The binder covers a surface of strands and adjoining loops on a putative 4-hydroxy-4-methyl-2-oxoglutarate aldolase from Methylococcus capsulatus. This patch mixes charged and nonpolar side chains with exposed backbone.

The target's sequence is: MEFTTAGLCDQFHGTHPLQIVEPLFRPFGAVSRFHGRITTLKVFEDSVLIRETLAQEVDGRVLVIDGGASHRCALLGGNLARLAADNGWQGIIVYGCVRDSVELGTVPIGIRALHTHPLDSHKRGGGDRDCLITFASVNFRTDHYLYADEDGIVVSEEKLI

The starting design is a minibinder of 64 residues with two helices: SEEERIELLINEIENAIEYKEYFAEALEEEEESDERDEEFIEYYRERIEYLRNEIIERLERLEQ

Backbone model:
Amino acid sequence: MEFTTAGLCDQFHGTHPLQIVEPLFRPFGAVSRFHGRITTLKVFEDSVLIRETLAQEVDGRVLVIDGGASHRCALLGGNLARLAADNGWQGIIVYGCVRDSVELGTVPIGIRALHTHPLDSHKRGGGDRDCLITFASVNFRTDHYLYADEDGIVVSEEKLI
Amino acid sequence: SEEERIELLINEIENAIEYKEYFAEALEEEEESDERDEEFIEYYRERIEYLRNEIIERLERLEQ
Repeated sequence: MEFTTAGLCDQFHGTHPLQIVEPLFRPFGAVSRFHGRITTLKVFEDSVLIRETLAQEVDGRVLVIDGGASHRCALLGGNLARLAADNGWQGIIVYGCVRDSVELGTVPIGIRALHTHPLDSHKRGGGDRDCLITFASVNFRTDHYLYADEDGIVVSEEKLI
Repeated sequence: SEEERIELLINEIENAIEYKEYFAEALEEEEESDERDEEFIEYYRERIEYLRNEIIERLERLEQ
């Protein structure tokens, strides 16, 4: 149950196909250590599919969002973070921006994002769910496993704990 | 492994191509708008060029 990403690297790196996310992300959300099975999303400056996905009740999953590293708007704010926590999501990784950072710090979920941006995203719809997304030197696939703490994020096809 | 390195490079290229197309579509929309925003236009052009360079760099690494 208790883990550190450093400890997982010590135990599994070199003997298992372990992927290590580049140190690009800032922490948000009230939870600093989290893990779960991955759900992937690919979107562009639009949050409709994000809301639809987070509205689904899950058993401790982590949503990994490829937003193309756009810094023109936020893909996630306080309302969506609370929705996610209420529906059993353990964490959200955003390759892009978030907003409401102070409020995010009160929500019992793990959040990682590149930056903050005060502007909301479009509501046009579109994007892909459960697709391969690739950023920060990692391939993310739905149902692979993600582990995050204060020191970083690691990803494995196999369950490590 | 060498197979895993090649797979990651290919996936990075494919992802960069897809997002380059997204930014290109956003650029076209903004350029055709009656109330075009020049800051958005310049931002989208910079992103397209950045992604083009990322694709080239990774293609070169595949040749090694």

The structures and binding effects described here are all computed predictions, plausible but unmeasured. Each variant is compared with its parent, the best design so far. Residues belong to the binder unless marked as the target's.

## Position 7

Would E7A change how the binder holds the target? Yes, it is predicted to bind far more weakly. E7, on the first helix, forms a salt bridge with target R141, which alanine cannot do, and the variant finds no reliable placement. The lost charge pair is a plausible cause. The starting design remains the parent.

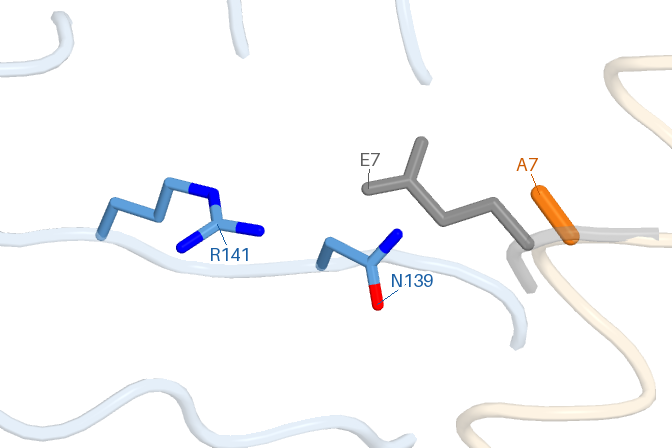
E7A is shown near target N139 and R141, with the old side chain gray, the new one orange and target residues blue. Here and below, any dashes link polar atoms that lie close in one sampled model; the text goes by what most predictions agree on, which may be fewer bonds.

## Positions 19, 22 and 43

Do Y19W, Y22R and Y43D together favour binding or disfavour it? They favour it in the prediction, and this variant becomes the parent.

Like the tyrosine before it, W19 rests against target K42, F44, D66, G67 and G68. It trades hydrogen bonds to the backbone of target V43 and D66 for one to D66, and its larger ring may fill the site better. R22 keeps the contact with target F44. On the second helix, D43 gives up tyrosine's packing and backbone bond at target H71 and only grazes target R72. No single swap can be credited.

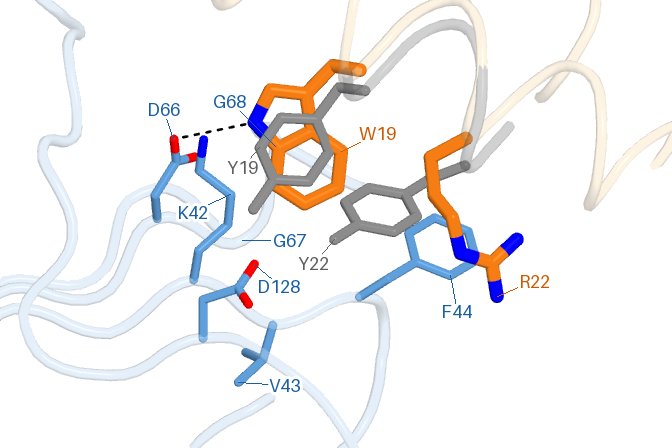
Y19W and Y22R are shown with target K42, F44, D66 and their neighbours.

## Positions 8, 12, 15 and 47

What is the expected outcome of L8H, E12N, N15D and R47F? Probably greatly diminished binding, so the parent stays. In the parent, L8 lies against target S137 and V138, E12 brushes the surface, N15 hydrogen-bonds to target K42 and the T134 backbone, and R47 bonds to the backbone of target G68. The variant has no dependable bound arrangement. A polar ring replacing leucine could contribute, as could the loss of arginine's hydrogen bond.

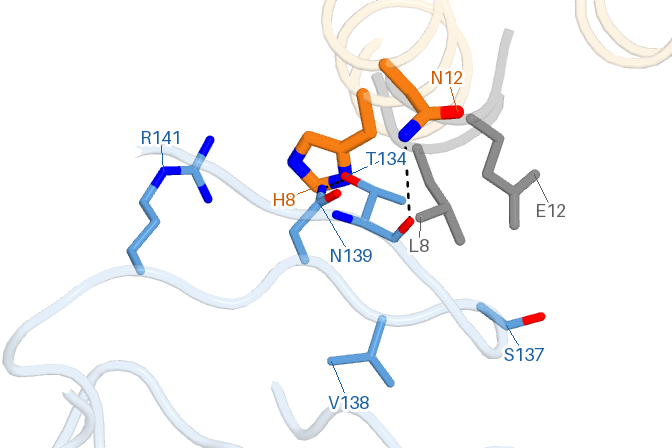
L8H and E12N are shown near target T134, S137, V138 and N139.

## Positions 8, 15 and 19

Do L8S, N15H and W19Q make the association less stable? Yes, it is predicted to be far less stable, and the swaps are dropped. With no trustworthy placement, the new contacts are unknown. Serine and glutamine lack the nonpolar bulk that L8 sets against target V138 and W19 against target F44, a likely cost, though histidine may also fit poorly beside target T134.

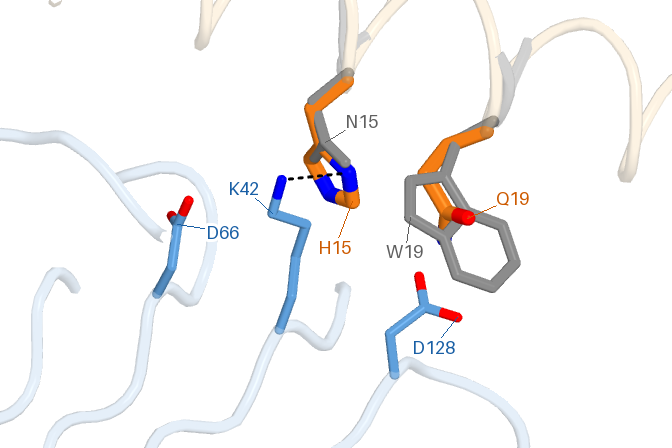
W19Q and N15H are shown with target K42, D66 and D128, the old binder laid onto the new pose.

## Position 51

How does L51H rate as a change to binding? Highly beneficial, according to the prediction, and it is carried forward. Leucine has no lasting contact with the target, whereas histidine hydrogen-bonds to the backbone of target G68, as R47 ceases to do. Its polar ring seems well suited to the accessible backbone of a glycine loop. The first helix gains too: L8 reaches target N139, while E12 meets target F135 and bonds to the backbone of target A136.

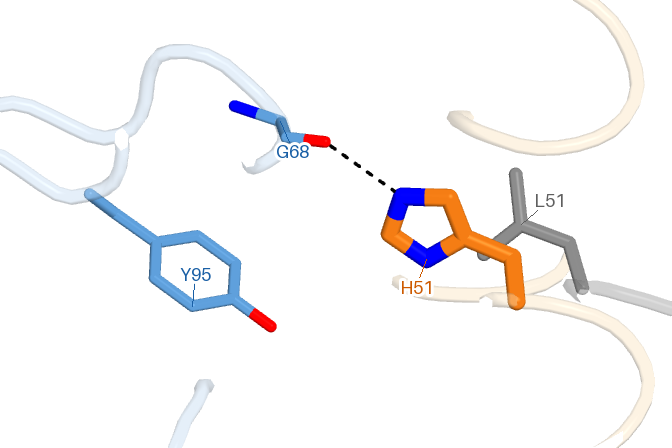
L51H is shown beside target G68 and Y95.

## Position 40

With F40D, is binding tightened or loosened? Seemingly neither, as modelled, and the parent stays. Phenylalanine's packing against target R72 becomes a salt bridge, while Y44 loses its hold on target E45 and E46 gains a bond to target H71. These gains and losses may cancel.

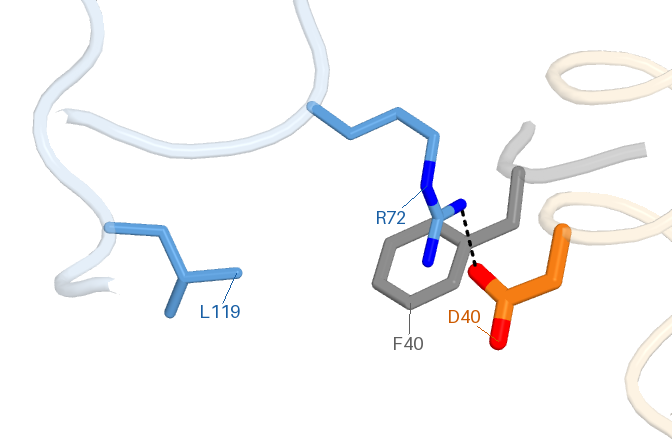
F40D is shown with target R72 and L119.

## Position 12

Would E12D leave the binder binding any differently from its parent? Yes, more weakly by prediction, so glutamate stays. E12 lies against target T134 and F135 and bonds to the backbone of target A136 and S137. Aspartate keeps only the T134 and S137 contacts. Since the charge is unchanged, the likely problem is reach: the side chain is one carbon shorter.

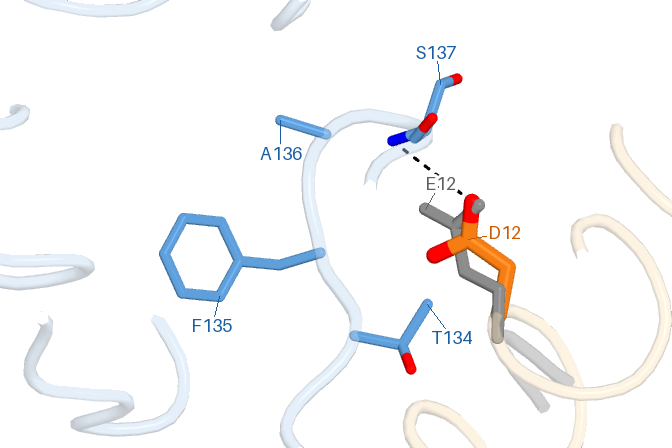
E12D is shown beside target T134, F135, A136 and S137.

## Position 44

Does Y44W favour binding or disfavour it? It is predicted to disfavour it, and tyrosine is kept. Both rings hydrogen-bond to target E45 and press against target E45 and R72, but tryptophan loses the contact with target F44. The bulkier ring perhaps fits this space less well.

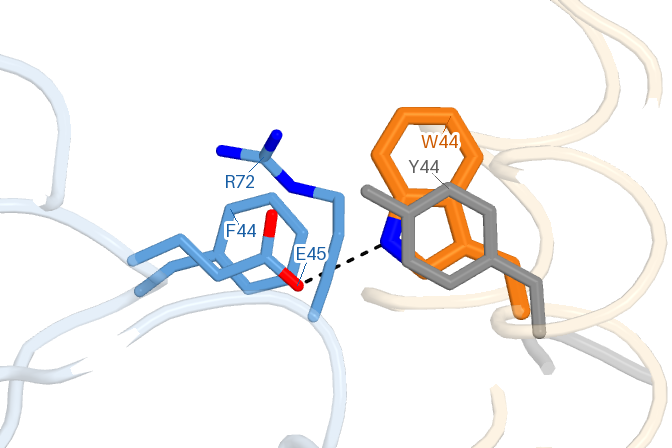
Y44W is shown with target F44, E45 and R72.

## Positions 15, 45 and 47

What is expected of N15S, R45K and R47L? Probably unchanged binding, so the parent stands. S15 keeps the backbone bond to target T134 but loses asparagine's bonds to target K42 and D66. L47 exchanges arginine's backbone bond to target A69 for broader packing along target S70, H71 and R72. Position 45 stays off the interface with either residue.

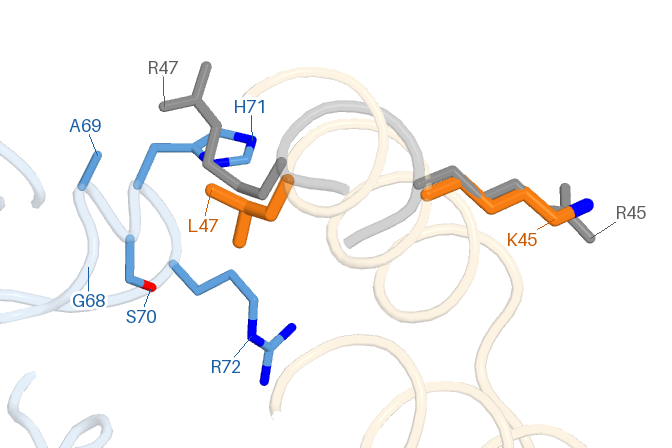
R47L and R45K are shown with the target loop from G68 to R72.

## Position 22

Does R22K make the association less stable? No, predicted stability is about the same, and arginine stays. Both side chains lean on target F44, presumably through their similar hydrocarbon stems. R61 loses its salt bridge to target E22 at no evident cost.

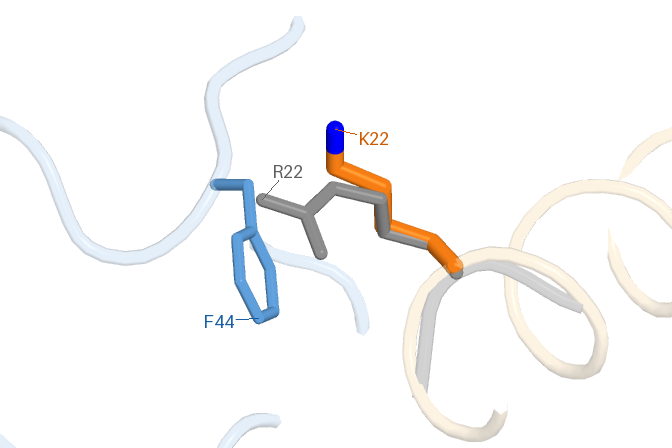
R22K is shown beside target F44.

## Position 15

How does N15S rate on its own? Most likely neutral for predicted binding, and the parent is unchanged. Serine again keeps the bond to the backbone of target T134 and gives up those to target K42 and D66, suggesting that the latter add little here.

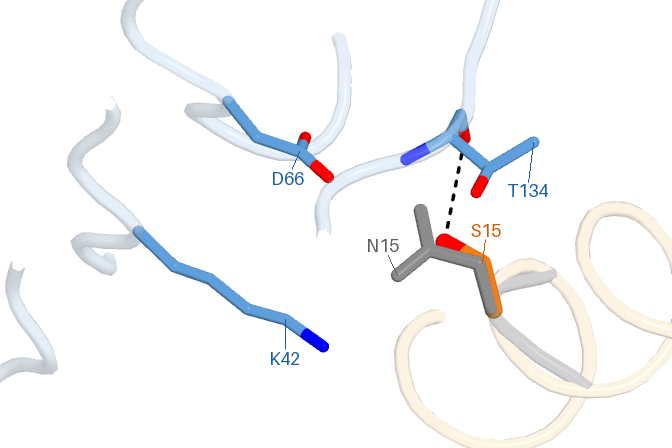
N15S is shown with target K42, D66 and T134.

## Positions 8, 12, 19 and 47

With L8G, E12Q, W19I and R47F, is binding tightened or loosened? Greatly loosened, by the look of the prediction, and the parent is retained. No convincing complex forms. Glycine removes the side chain lying on target S137, V138 and N139 and may weaken the helix, while isoleucine lacks tryptophan's broad face and its bond to target D66. The backbone bonds made by E12 and R47 are also at risk, so blame cannot be assigned.

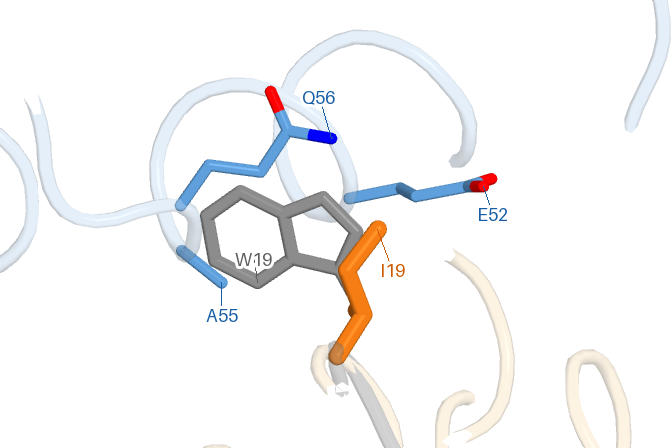
W19I is shown with target E52, A55 and Q56, the old binder laid onto the new pose.

## Positions 15, 19, 47 and 51

Would N15Q, W19K, R47W and H51L make any difference to binding? Yes, it is expected to be far weaker, and none is kept. The variant's placement is too uncertain to read contacts from. Lysine replaces an aromatic ring with a positive charge near target K42, and leucine cannot make histidine's bond to target G68. Either could hurt, as could the larger side chains at 15 and 47.

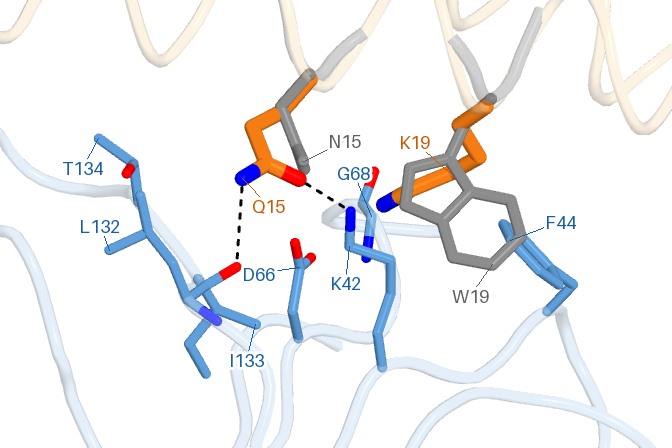
W19K and N15Q are shown near target K42, F44, D66 and T134, the old binder laid onto the new pose.

## Positions 6, 52 and 59

Do I6K, R52K and L59S favour binding or disfavour it? Neither, the prediction suggests, and the parent stays. None of these positions keeps in contact with the target before or after, which probably explains their tolerance.

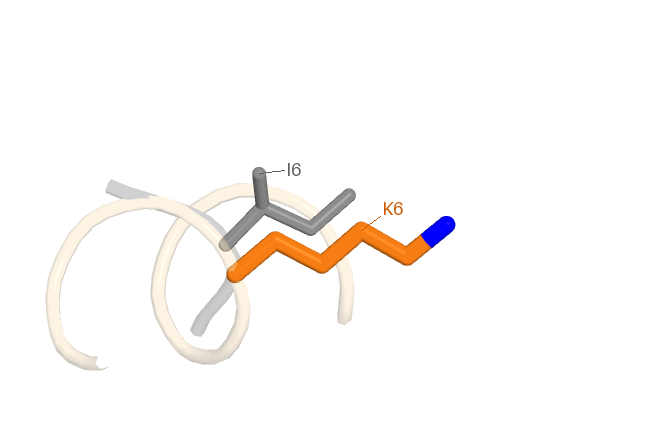
I6K is shown with no target residue close enough to draw.

## Positions 15, 46, 47 and 54

What is the expected outcome of N15S, E46Q, R47L and E54I? Probably slightly improved binding, and this variant becomes the parent.

Q46 hydrogen-bonds to target H71, which glutamate only skims. L47 again trades a backbone bond for packing along target S70, H71 and R72, and S15 keeps its bond to target T134. I54 lightly brushes target Y95, where glutamate has no steady contact. Because N15S and R47L are neutral alongside R45K, the small gain may come from position 46 or 54, but neither is tested alone.

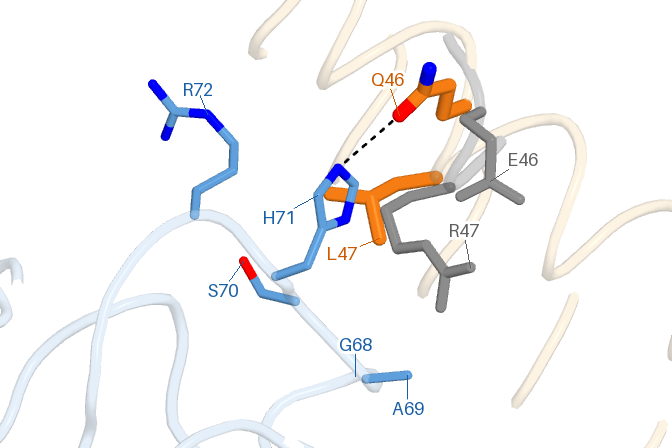
R47L and E46Q are shown with target S70, H71, R72 and their neighbours.

## Position 30

Does E30T make the association less stable? No, computed stability is about the same, and the swap is not kept. Neither residue engages the target. Elsewhere, E7 regains its salt bridge to target R141 without clear benefit, so that contact alone may not explain the large effect of E7A.

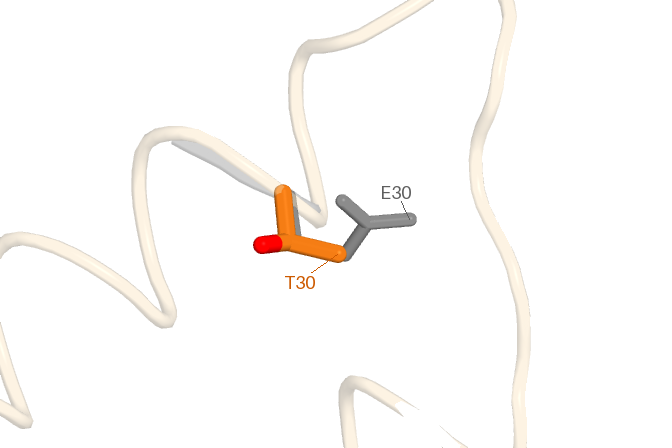
E30T is shown with no target residue near enough to draw.

## What the predictions favour

The best design carries N15S, Y19W, Y22R, Y43D, E46Q, R47L, L51H and E54I. Its interface is confidently modelled, and it is predicted to bind far better than the start.

Its sequence is: SEEERIELLINEIESAIEWKERFAEALEEEEESDERDEEFIEDYRQLIEYHRNIIIERLERLEQ

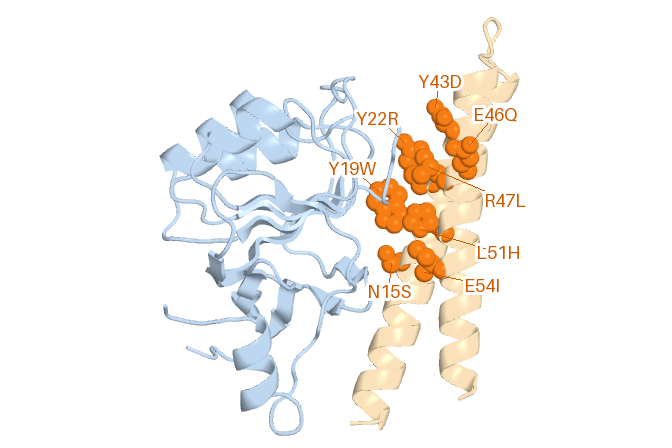
The whole final complex is shown with the target pale blue, the binder pale orange and side chains that differ from the start as orange spheres.

On the first helix, the predictions favour a large aromatic at 19 against target K42, F44 and D66 to G68, and a nonpolar side chain at 8 against target V138, although the evidence for both comes from combined swaps. Position 12 benefits from glutamate's reach to the backbone of target A136 and S137. Serine or asparagine serves at 15, and arginine or lysine at 22.

On the second helix, the clearest preference is for histidine at 51, bonded to the backbone of target G68. Tyrosine suits 44, and D43, Q46 and L47 meet target H71 and R72 with charge pairing, hydrogen bonding and packing, though their separate worth is unknown.

The predictions argue against alanine at 7, shortening E12, tryptophan at 44, and combinations that strip away L8 or the aromatic ring at 19.